Target, a GYD domain-containing protein: MTTYVLLLNWTELGIRNVRESPKRLDAARRQLEEMGGSFKDFYLTMGEHDMVAICEAPDDAVAARFAITLGMNGNVRTRTLKAFPEAAYRELIGTL

Starting antibody Fv (H: heavy, L: light, each numbered sequentially): VH: EVQLVESGGGLVQPGGSLRLSCAASGFTYENPDDHWVRQAPGKGLEWVASISVSLNYTSYADSVKGRFTISADTSKNTAYLQMNSLRAEDTAVYYCAREDNPDLGSYYVLDYWGQGTLVTVSS VL: DIQMTQSPSSLSASVGDRVTITCRASQSISNYLAWYQQKPGKAPKLLIYSASTLQSGVPSRFSGSRSGTDFTLTISSLQPEDFATYYCQQTYSLPLTFGQGTKVEIK

Folding the sequences together gives this model.
């Protein structure tokens, strides 16, 4: 399992219909689970991004497919970071 | 007048299939979310499945995932539950329920219920 | 998954009694809780949503309240038609989950 940070912003359509956002989150969580991934955390954020999600997926292709599928619904635009959790970060640095 | 009517229940052998229907009438709200909730004899309520046509998703309880399929025909204002590979523990009264959305924190509130249809799975 | 723990599982009461039923969520669910009444052989009927809002046509003797993750249904003066089983349901997220029910019996 690989960790990803999704930085999300509502599109015009997404914010116009923002009252549906909690149900859209539930749908997205189920879609990622069907692809073999999972949500670890979700935050409504203030600042440059509207939401941040911490997800796991089996590989980059699944993470990309999920991000594209979210964007296809027209409610959010995503930026995806491939991430190393703290333990993996410590291992990586420890090999330098 | 708002009404939900289930049909398609009956007696079936283990491993068999049934298709339940939930016909809705009197609703003016387009594409409301539909749910199936079951109740085994003498037991409590258990959520089975949900469909949202407007949000384009389906969701299932773990106990039925892979065996049951929820669908909807919006032109007939009818939801369906296709039940395959039925087991004795699927024996229950099956209710369809519908949200009467307007919003403002009313998510997943089951405003309307049908009368229920009995499914009996026995050898 | 959000577990709903409902208590008591049954109670006996007389017409005119004040009845209190509690439901506890396993995590914060804000006000996203509904109460249903079910009479034998009938479908559940929505009584309360958003923890404390009465559904249209529900008598004012029914009320709901929240304290943190604890939710209470109160019947201020029990009537003959109120003998039924009551369920709470979290309306916060999928999967939808119900309390195990509280049977309110006459006597």
């Amino acid at each position: 399992m690989t960790t990803y940070v999704l930085l999300l912003n509502w599109t015009e359509l997404g914010i116009r219909n923002v009252r549906e956002s909690p149900k859209r989150l539930d749908a997205a969580r189920r879609q990622l689970e069907e692809m073999g991934g999972s949500f670890k955390d979700f935050y409504l954020t203030m600042g440059e991004h509207d939401m941040v999600a911490i997800c796991e997926a089996p590989d980059d292709a699944v993470a990309a497919r999920f991000a594209i599928t979210l964007g296809m619904n027209g409610n959010v635009r995503t930026r995806t970071l491939k991430a190393f959790p703290e333990a993996a970060y410590r291992e990586l640095i420890g090999t330098l | 007048e708002v009404q939900l009517v289930e049909s398609g229940g009956g007696l079936v052998q283990p491993g068999g299939s049934l298709r339940l229907s939930c016909a809705a009438s009197g609703f003016t709200y387009e594409n409301p979310d539909d749910h199936w909730v079951r109740q085994a004899p003498g037991k409590g309520l258990e959520w089975v499945a949900s469909i949202s046509v407007s949000l384009n998703y389906t969701s299932y309880a773990d106990s039925v995932k892979g065996r049951f399929t929820i669908s909807a025909d919006t032109s007939k204002n009818t939801a369906y539950l296709q039940m395959n590979s039925l087991r004795a523990e699927d024996t229950a009264v099956y209710y369809c329920a519908r949200e009467d959305n307007p919003d403002l924190g009313s998510y997943y509130v089951l405003d309307y219920w049908g009368q229920g249809t009995l499914v009996t799975v026995s050898s | 998954d959000i577990q709903m723990t409902q208590s008591p599982s049954s109670l006996s009461a007389s017409v005119g009694d004040r009845v209190t039923i509690t439901c506890r969520a396993s995590q914060s669910i804000s006000n996203y809780l509904a109460w249903y009444q079910q009479k034998p052989g009938k479908a559940p009927k929505l009584l309360i949503y958003s923890a404390s809002t009465l559904q249209s046509g529900v008598p004012s003797r029914f009320s709901g309240s929240r304290s943190g993750t604890d939710f209470t249904l109160t019947i201020s003066s029990l009537q003959p038609e109120d003998f039924a089983t009551y369920y709470c349901q979290q309306t916060y997220s999928l999967p939808l989950t119900f309390g195990q029910g509280t049977k309110v019996e006459i006597k």

All structures and binding effects described here were computed, not measured.

## Design 1

H:E99W/L:S93H was predicted to bind less tightly than its parent, the starting Fv. H:Glu99 in CDR-H3 had formed a salt bridge with target Lys23, which a neutral tryptophan cannot do, while L:Ser93 in CDR-L3 had only grazed target Asp26. The variant could not be placed reliably, so its contacts were unknown.

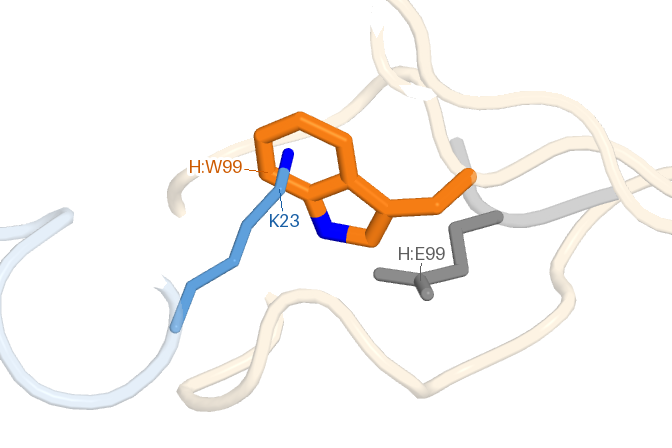
H:E99W near target Lys23, with the old side chain gray, the new one orange and target residues blue. Here and below, any dashes link polar atoms that lie close in one sampled model; some don't hold up in repeat predictions, and the text doesn't count them.

## Design 2

With H:D33W/L:S93K, binding was expected to decrease. H:Asp33 in CDR-H1 was another salt-bridge partner of target Lys23, and again no dependable pose emerged. Trading that small acid for a bulky ring was a plausible cause, although the lysine at L:93 was not tested separately.

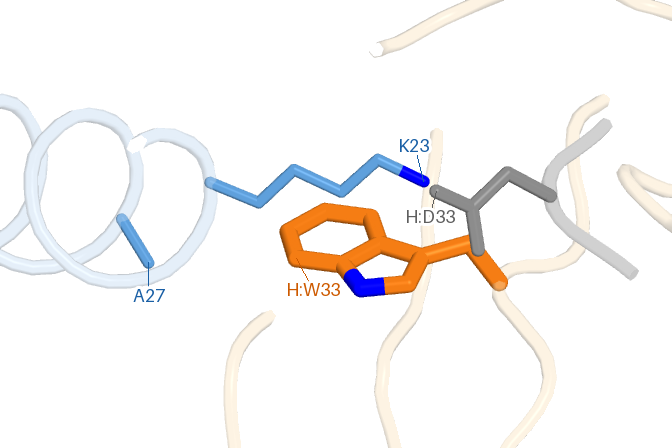
H:D33W with target Lys23 and Ala27.

## Design 3

H:L55E/H:Y107W left predicted affinity about where it was. In CDR-H2, H:Leu55 had packed against target Glu20 and Lys23. Glutamate gained packing and a salt bridge with target Arg24 but lay against the like-charged Glu20, so attraction and repulsion may have cancelled.

In CDR-H3, H:Trp107 did what the tyrosine had done, hydrogen bonding to the target's Arg19 backbone and packing on Pro22 and Lys23. The H:Tyr60 backbone also gained a hydrogen bond to target Arg30. Neither change was kept.

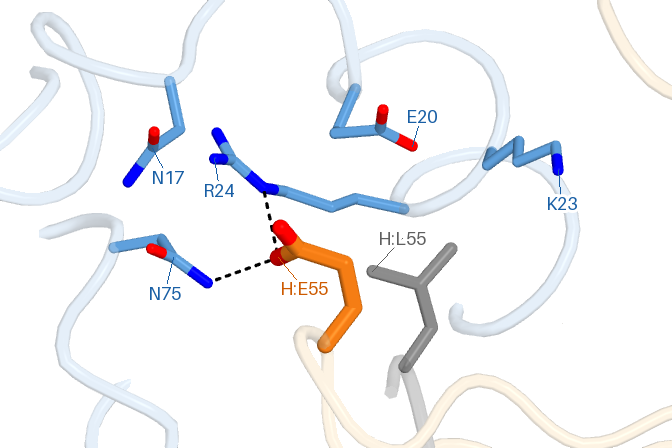
H:L55E with target Asn17, Glu20, Lys23, Arg24 and Asn75.

## Design 4

After H:Y108S, the modelled binder held the target more loosely than the parent did. H:Tyr108 in CDR-H3 had rested against target Lys23 and hydrogen bonded to Asp26. Serine keeps a hydroxyl but has neither the ring nor the reach, so it probably could do neither job, though no reliable pose was available to check.

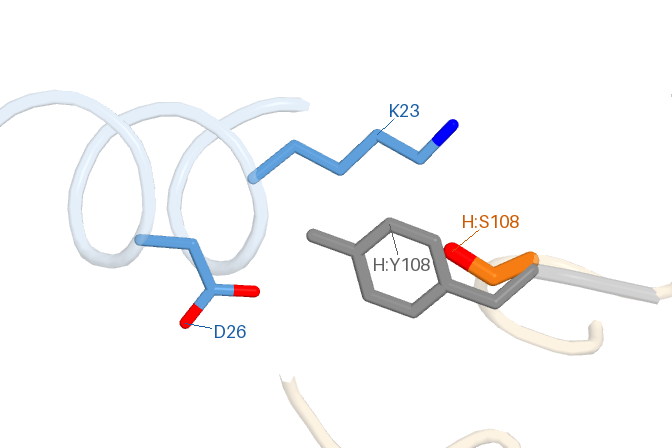
H:Y108S laid onto the parent's pose, with target Lys23 and Asp26.

## Design 5

H:E99W alone was predicted to bind less tightly than the parent, and its placement was uncertain. This change was therefore enough to do harm without the light-chain histidine of design 1. The likely reasons were the lost salt bridge to target Lys23 and the difficulty of fitting an indole in its place.

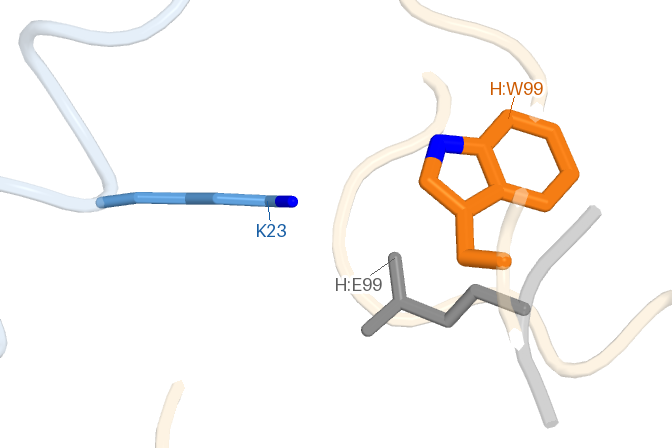
H:E99W with target Lys23.

## Design 6

With H:L55I/H:S59F, both in CDR-H2, binding was expected to increase. H:Ile55 kept the leucine's packing on target Glu20 and Lys23 and extended it to Arg24. Although these target residues are charged, their carbon stems offer surface to a hydrophobic side chain.

H:Phe59 gave up the serine's hydrogen bond to target Arg30 and packed on Ala27, whose small side chain leaves room for a ring. Elsewhere, H:Asp62 formed a salt bridge with Arg30 and H:Asp33 gained packing on Lys23. Better packing may explain the gain, but the credit could not be divided. This design became the parent.

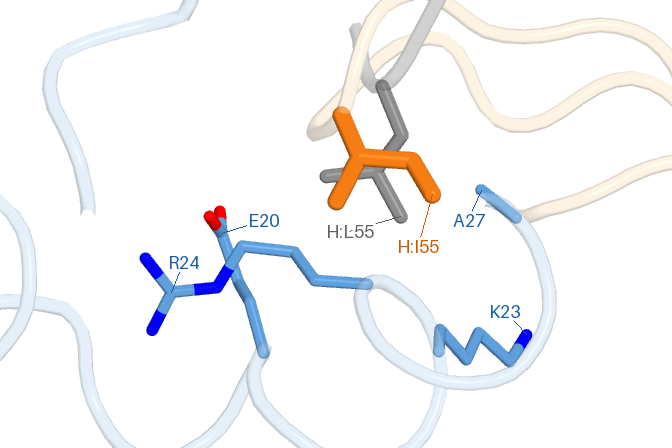
H:L55I with target Glu20, Lys23, Arg24 and Ala27.

## Design 7

H:D33Y/L:L94E caused a large drop in predicted affinity. H:Asp33 had both packed against and paired with target Lys23, whereas L:Leu94 in CDR-L3 had made only glancing contact with target Asp26. No trustworthy pose was found. As in design 2, an aromatic had displaced the aspartate, making that the likelier culprit, but a contribution from L:Glu94 could not be excluded.

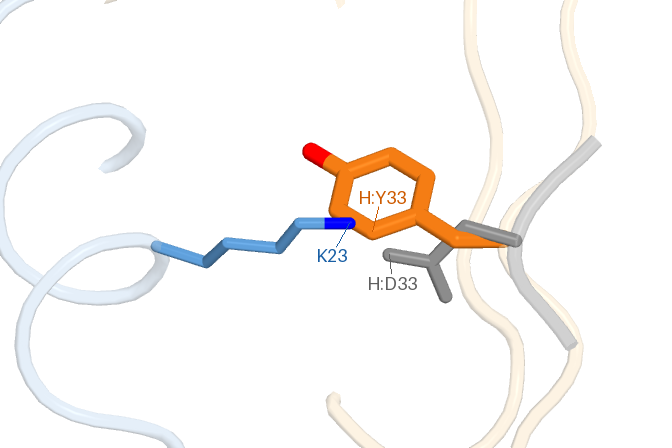
H:D33Y laid onto the parent's pose, with target Lys23.

## Design 8

After L:S93R, the modelled binder held the target more tightly. The serine had scarcely reached target Asp26, and the arginine's only notable interaction was its closeness to target Arg29, which should be repulsive. The contacts did not explain the gain. The change was carried into the next parent.

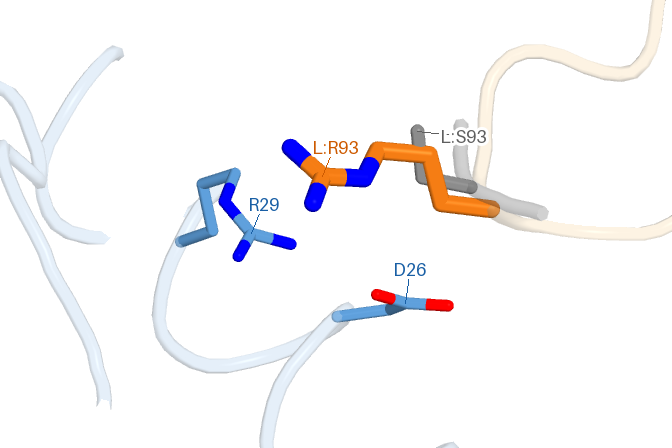
L:S93R with target Asp26 and Arg29.

## Design 9

H:D33E/H:F59L was predicted to bind far less tightly than the parent. H:Glu33 retained the aspartate's packing and salt bridge with target Lys23, while H:Leu59 packed on target Arg30 instead of Ala27. Losing the ring over Ala27 or fitting a longer acid beside Lys23 could each have been costly.

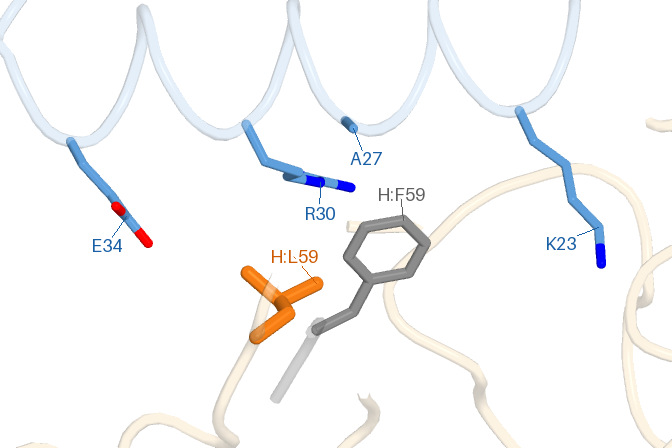
H:F59L with target Lys23, Ala27, Arg30 and Glu34.

## Design 10

With H:D33E alone, binding was expected to decrease. The contacts with target Lys23 survived, and H:Ser54 even gained a hydrogen bond to target Glu20, so no lost interaction accounted for the result. Perhaps the extra methylene strained the geometry or added flexibility that binding had to restrain. The steeper fall in design 9 suggested that H:F59L had carried its own cost.

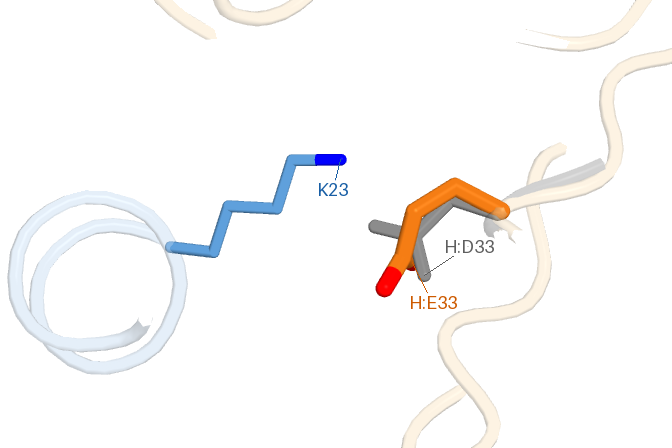
H:D33E with target Lys23.

## Design 11

H:V53L/L:L94D raised predicted affinity by a large margin. L:Leu94 had only brushed target Asp26 and Arg30. The aspartate formed a salt bridge with Arg30, packed against Asp26 and made a backbone hydrogen bond to it. An acid beside Asp26 might look unfavorable, but the neighboring arginine plausibly compensated.

Neither valine nor leucine at H:53 in CDR-H2 touched the target consistently, and H:Asp33 lost its packing on Lys23 while keeping the salt bridge. The new contacts pointed to L:Asp94, though an indirect effect of H:Leu53 on its loop remained possible. Both changes went into the new parent.

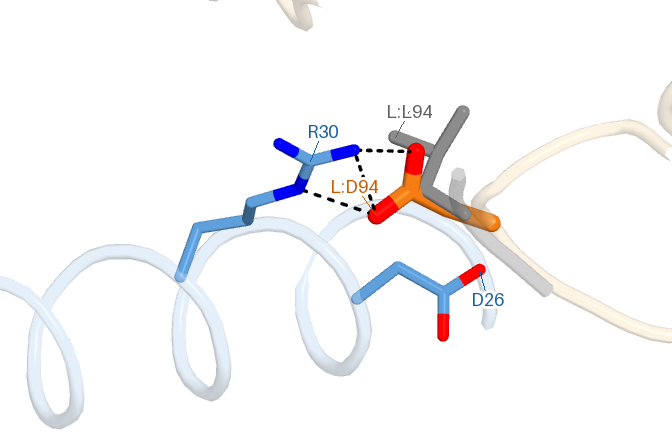
L:L94D with target Asp26 and Arg30.

## Design 12

After H:E99W/L:D94I, the modelled binder held the target more loosely. H:Trp99 made no persistent target contact, so the glutamate's salt bridge to Lys23 was lost. L:Ile94 merely packed on target Arg30, without the aspartate's charge pairing or its contacts with Asp26.

H:Tyr107 also lost packing on target Arg19. New hydrogen bonds from H:Ser52 to Lys23, and from H:Ser54 to Glu20 and Lys23, apparently could not make up for the missing acids.

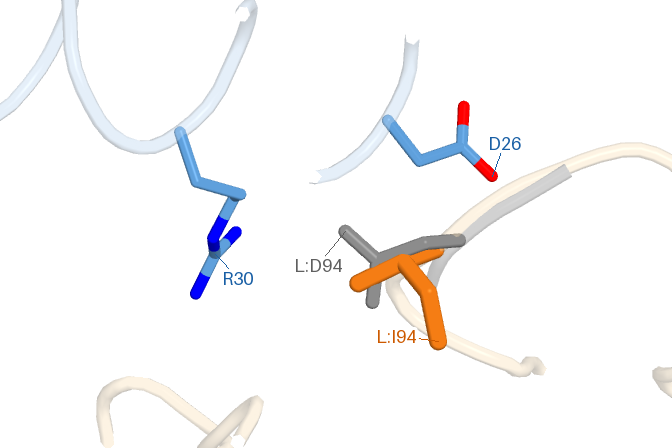
L:D94I with target Asp26 and Arg30.

## Design 13

H:D33T/H:E99Q was predicted to bind much less tightly than the parent. Both acids that had paired with target Lys23 became neutral, and the binder could no longer be placed with confidence. Threonine and glutamine are polar and close in size to what they replaced, which suggested that the lysine needed negative charge as well as hydrogen-bond partners.

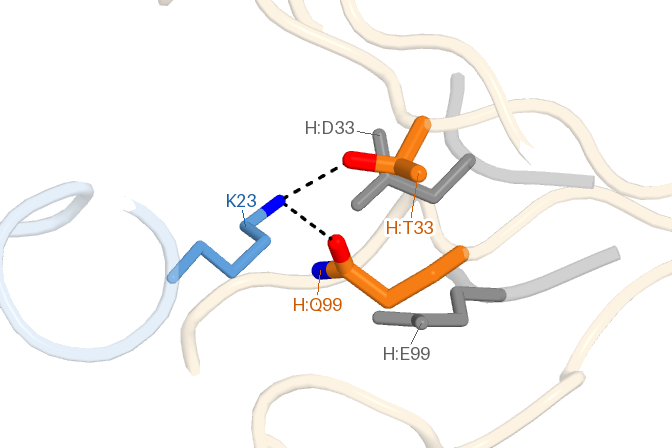
H:D33T and H:E99Q with target Lys23.

## Design 14

With H:S54V/H:Y108R, binding was expected to decrease sharply. H:Val54 in CDR-H2 packed on target Glu20 as the serine had. H:Arg108, however, lost the tyrosine's packing on target Lys23 and its hydrogen bond to Asp26, and put a positive charge beside the lysine. That made it the stronger suspect, although it was not tested alone.

H:Tyr107 picked up a hydrogen bond to Asp26, and H:Asp33 and H:Ser52 gained contacts with Lys23. Meanwhile CDR-H2 packing thinned, with H:Ile55 leaving target Glu20, H:Tyr57 leaving Gln31 and H:Phe59 leaving Asp26.

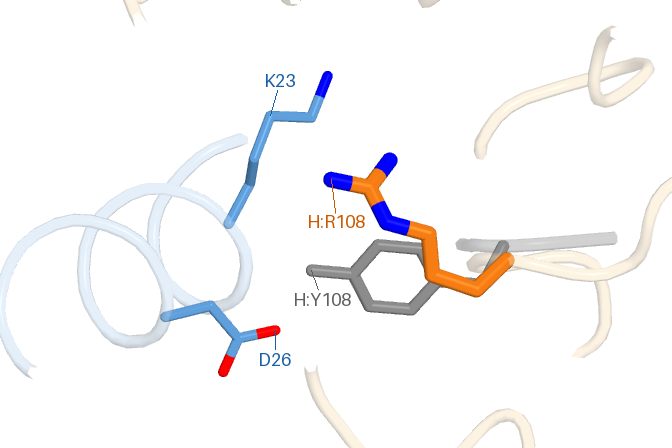
H:Y108R with target Lys23 and Asp26.

## Design 15

H:Y108H/L:D94H lowered predicted affinity. H:His108 still packed on target Lys23, but the shorter side chain made no hydrogen bond to Asp26. L:His94 kept the packing and backbone hydrogen bond with Asp26 but had no salt bridge to target Arg30.

H:Glu99 also lost its salt bridge to Lys23, and H:Phe59 and H:Tyr60 lost contact with Arg30. L:Asp1 paired with Arg30 instead, and H:Ser52 and H:Ser54 hydrogen bonded to Lys23 and Glu20 respectively. The histidines thus seemed to preserve some packing while missing useful polar interactions.

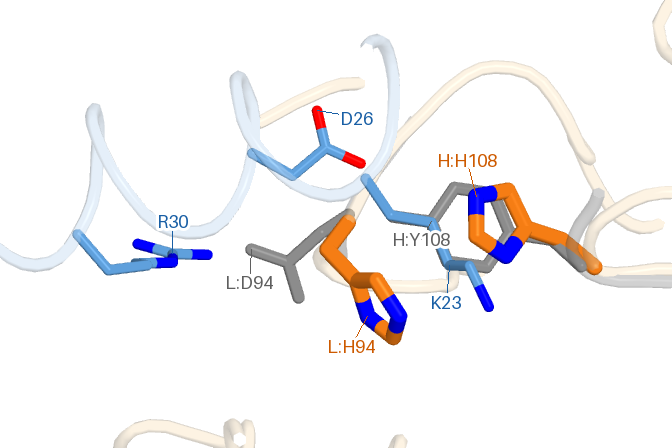
L:D94H and H:Y108H with target Lys23, Asp26 and Arg30.

## What this target favored

Design 11 was the best overall, carrying H:V53L/H:L55I/H:S59F/L:S93R/L:L94D. It had a confidently modelled interface and was predicted to bind far more tightly than the starting Fv.

Its sequence: VH: EVQLVESGGGLVQPGGSLRLSCAASGFTYENPDDHWVRQAPGKGLEWVASISLSINYTFYADSVKGRFTISADTSKNTAYLQMNSLRAEDTAVYYCAREDNPDLGSYYVLDYWGQGTLVTVSS VL: DIQMTQSPSSLSASVGDRVTITCRASQSISNYLAWYQQKPGKAPKLLIYSASTLQSGVPSRFSGSRSGTDFTLTISSLQPEDFATYYCQQTYRDPLTFGQGTKVEIK

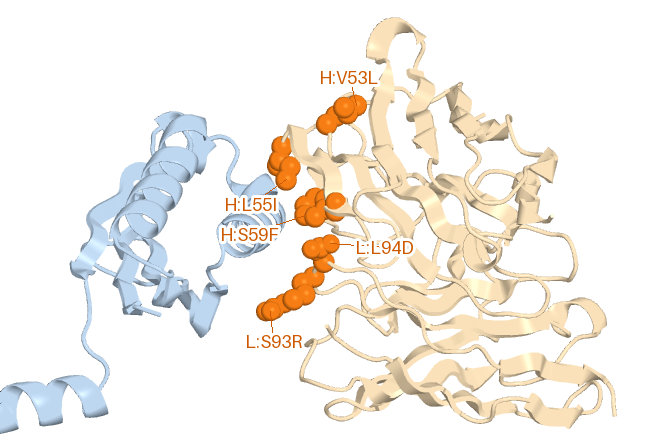
The final complex, with the target pale blue, the binder pale orange and side chains that differ from the start as orange spheres.

The site was a highly charged helical surface running from target Arg19 to Glu34, with Lys23 as its apparent anchor. The predictions favored meeting that lysine with acids, aspartate at H:33 and glutamate at H:99, and packing it with aromatics. At H:108 they preferred tyrosine, which also reached Asp26. At H:107, tryptophan reproduced tyrosine's contacts with Arg19, Pro22 and Lys23.

Along the helix, the predictions favored hydrophobic packing from CDR-H2: H:Ile55 against target Glu20, Lys23 and Arg24, with H:Tyr57 and H:Phe59 over Ala27 and Arg30. Arg30 was best served by aspartate at L:94, alongside a hydrogen bond from the H:Tyr60 backbone. Arginine at L:93 helped for unclear reasons, and the role of H:Leu53 remained unresolved.

The predictions argued against bulky or neutral replacements for the acids at Lys23, lengthening H:Asp33 even with its charge intact, shortening H:Tyr108 or making it positive, and giving up the ring at H:59 or the charge at L:94.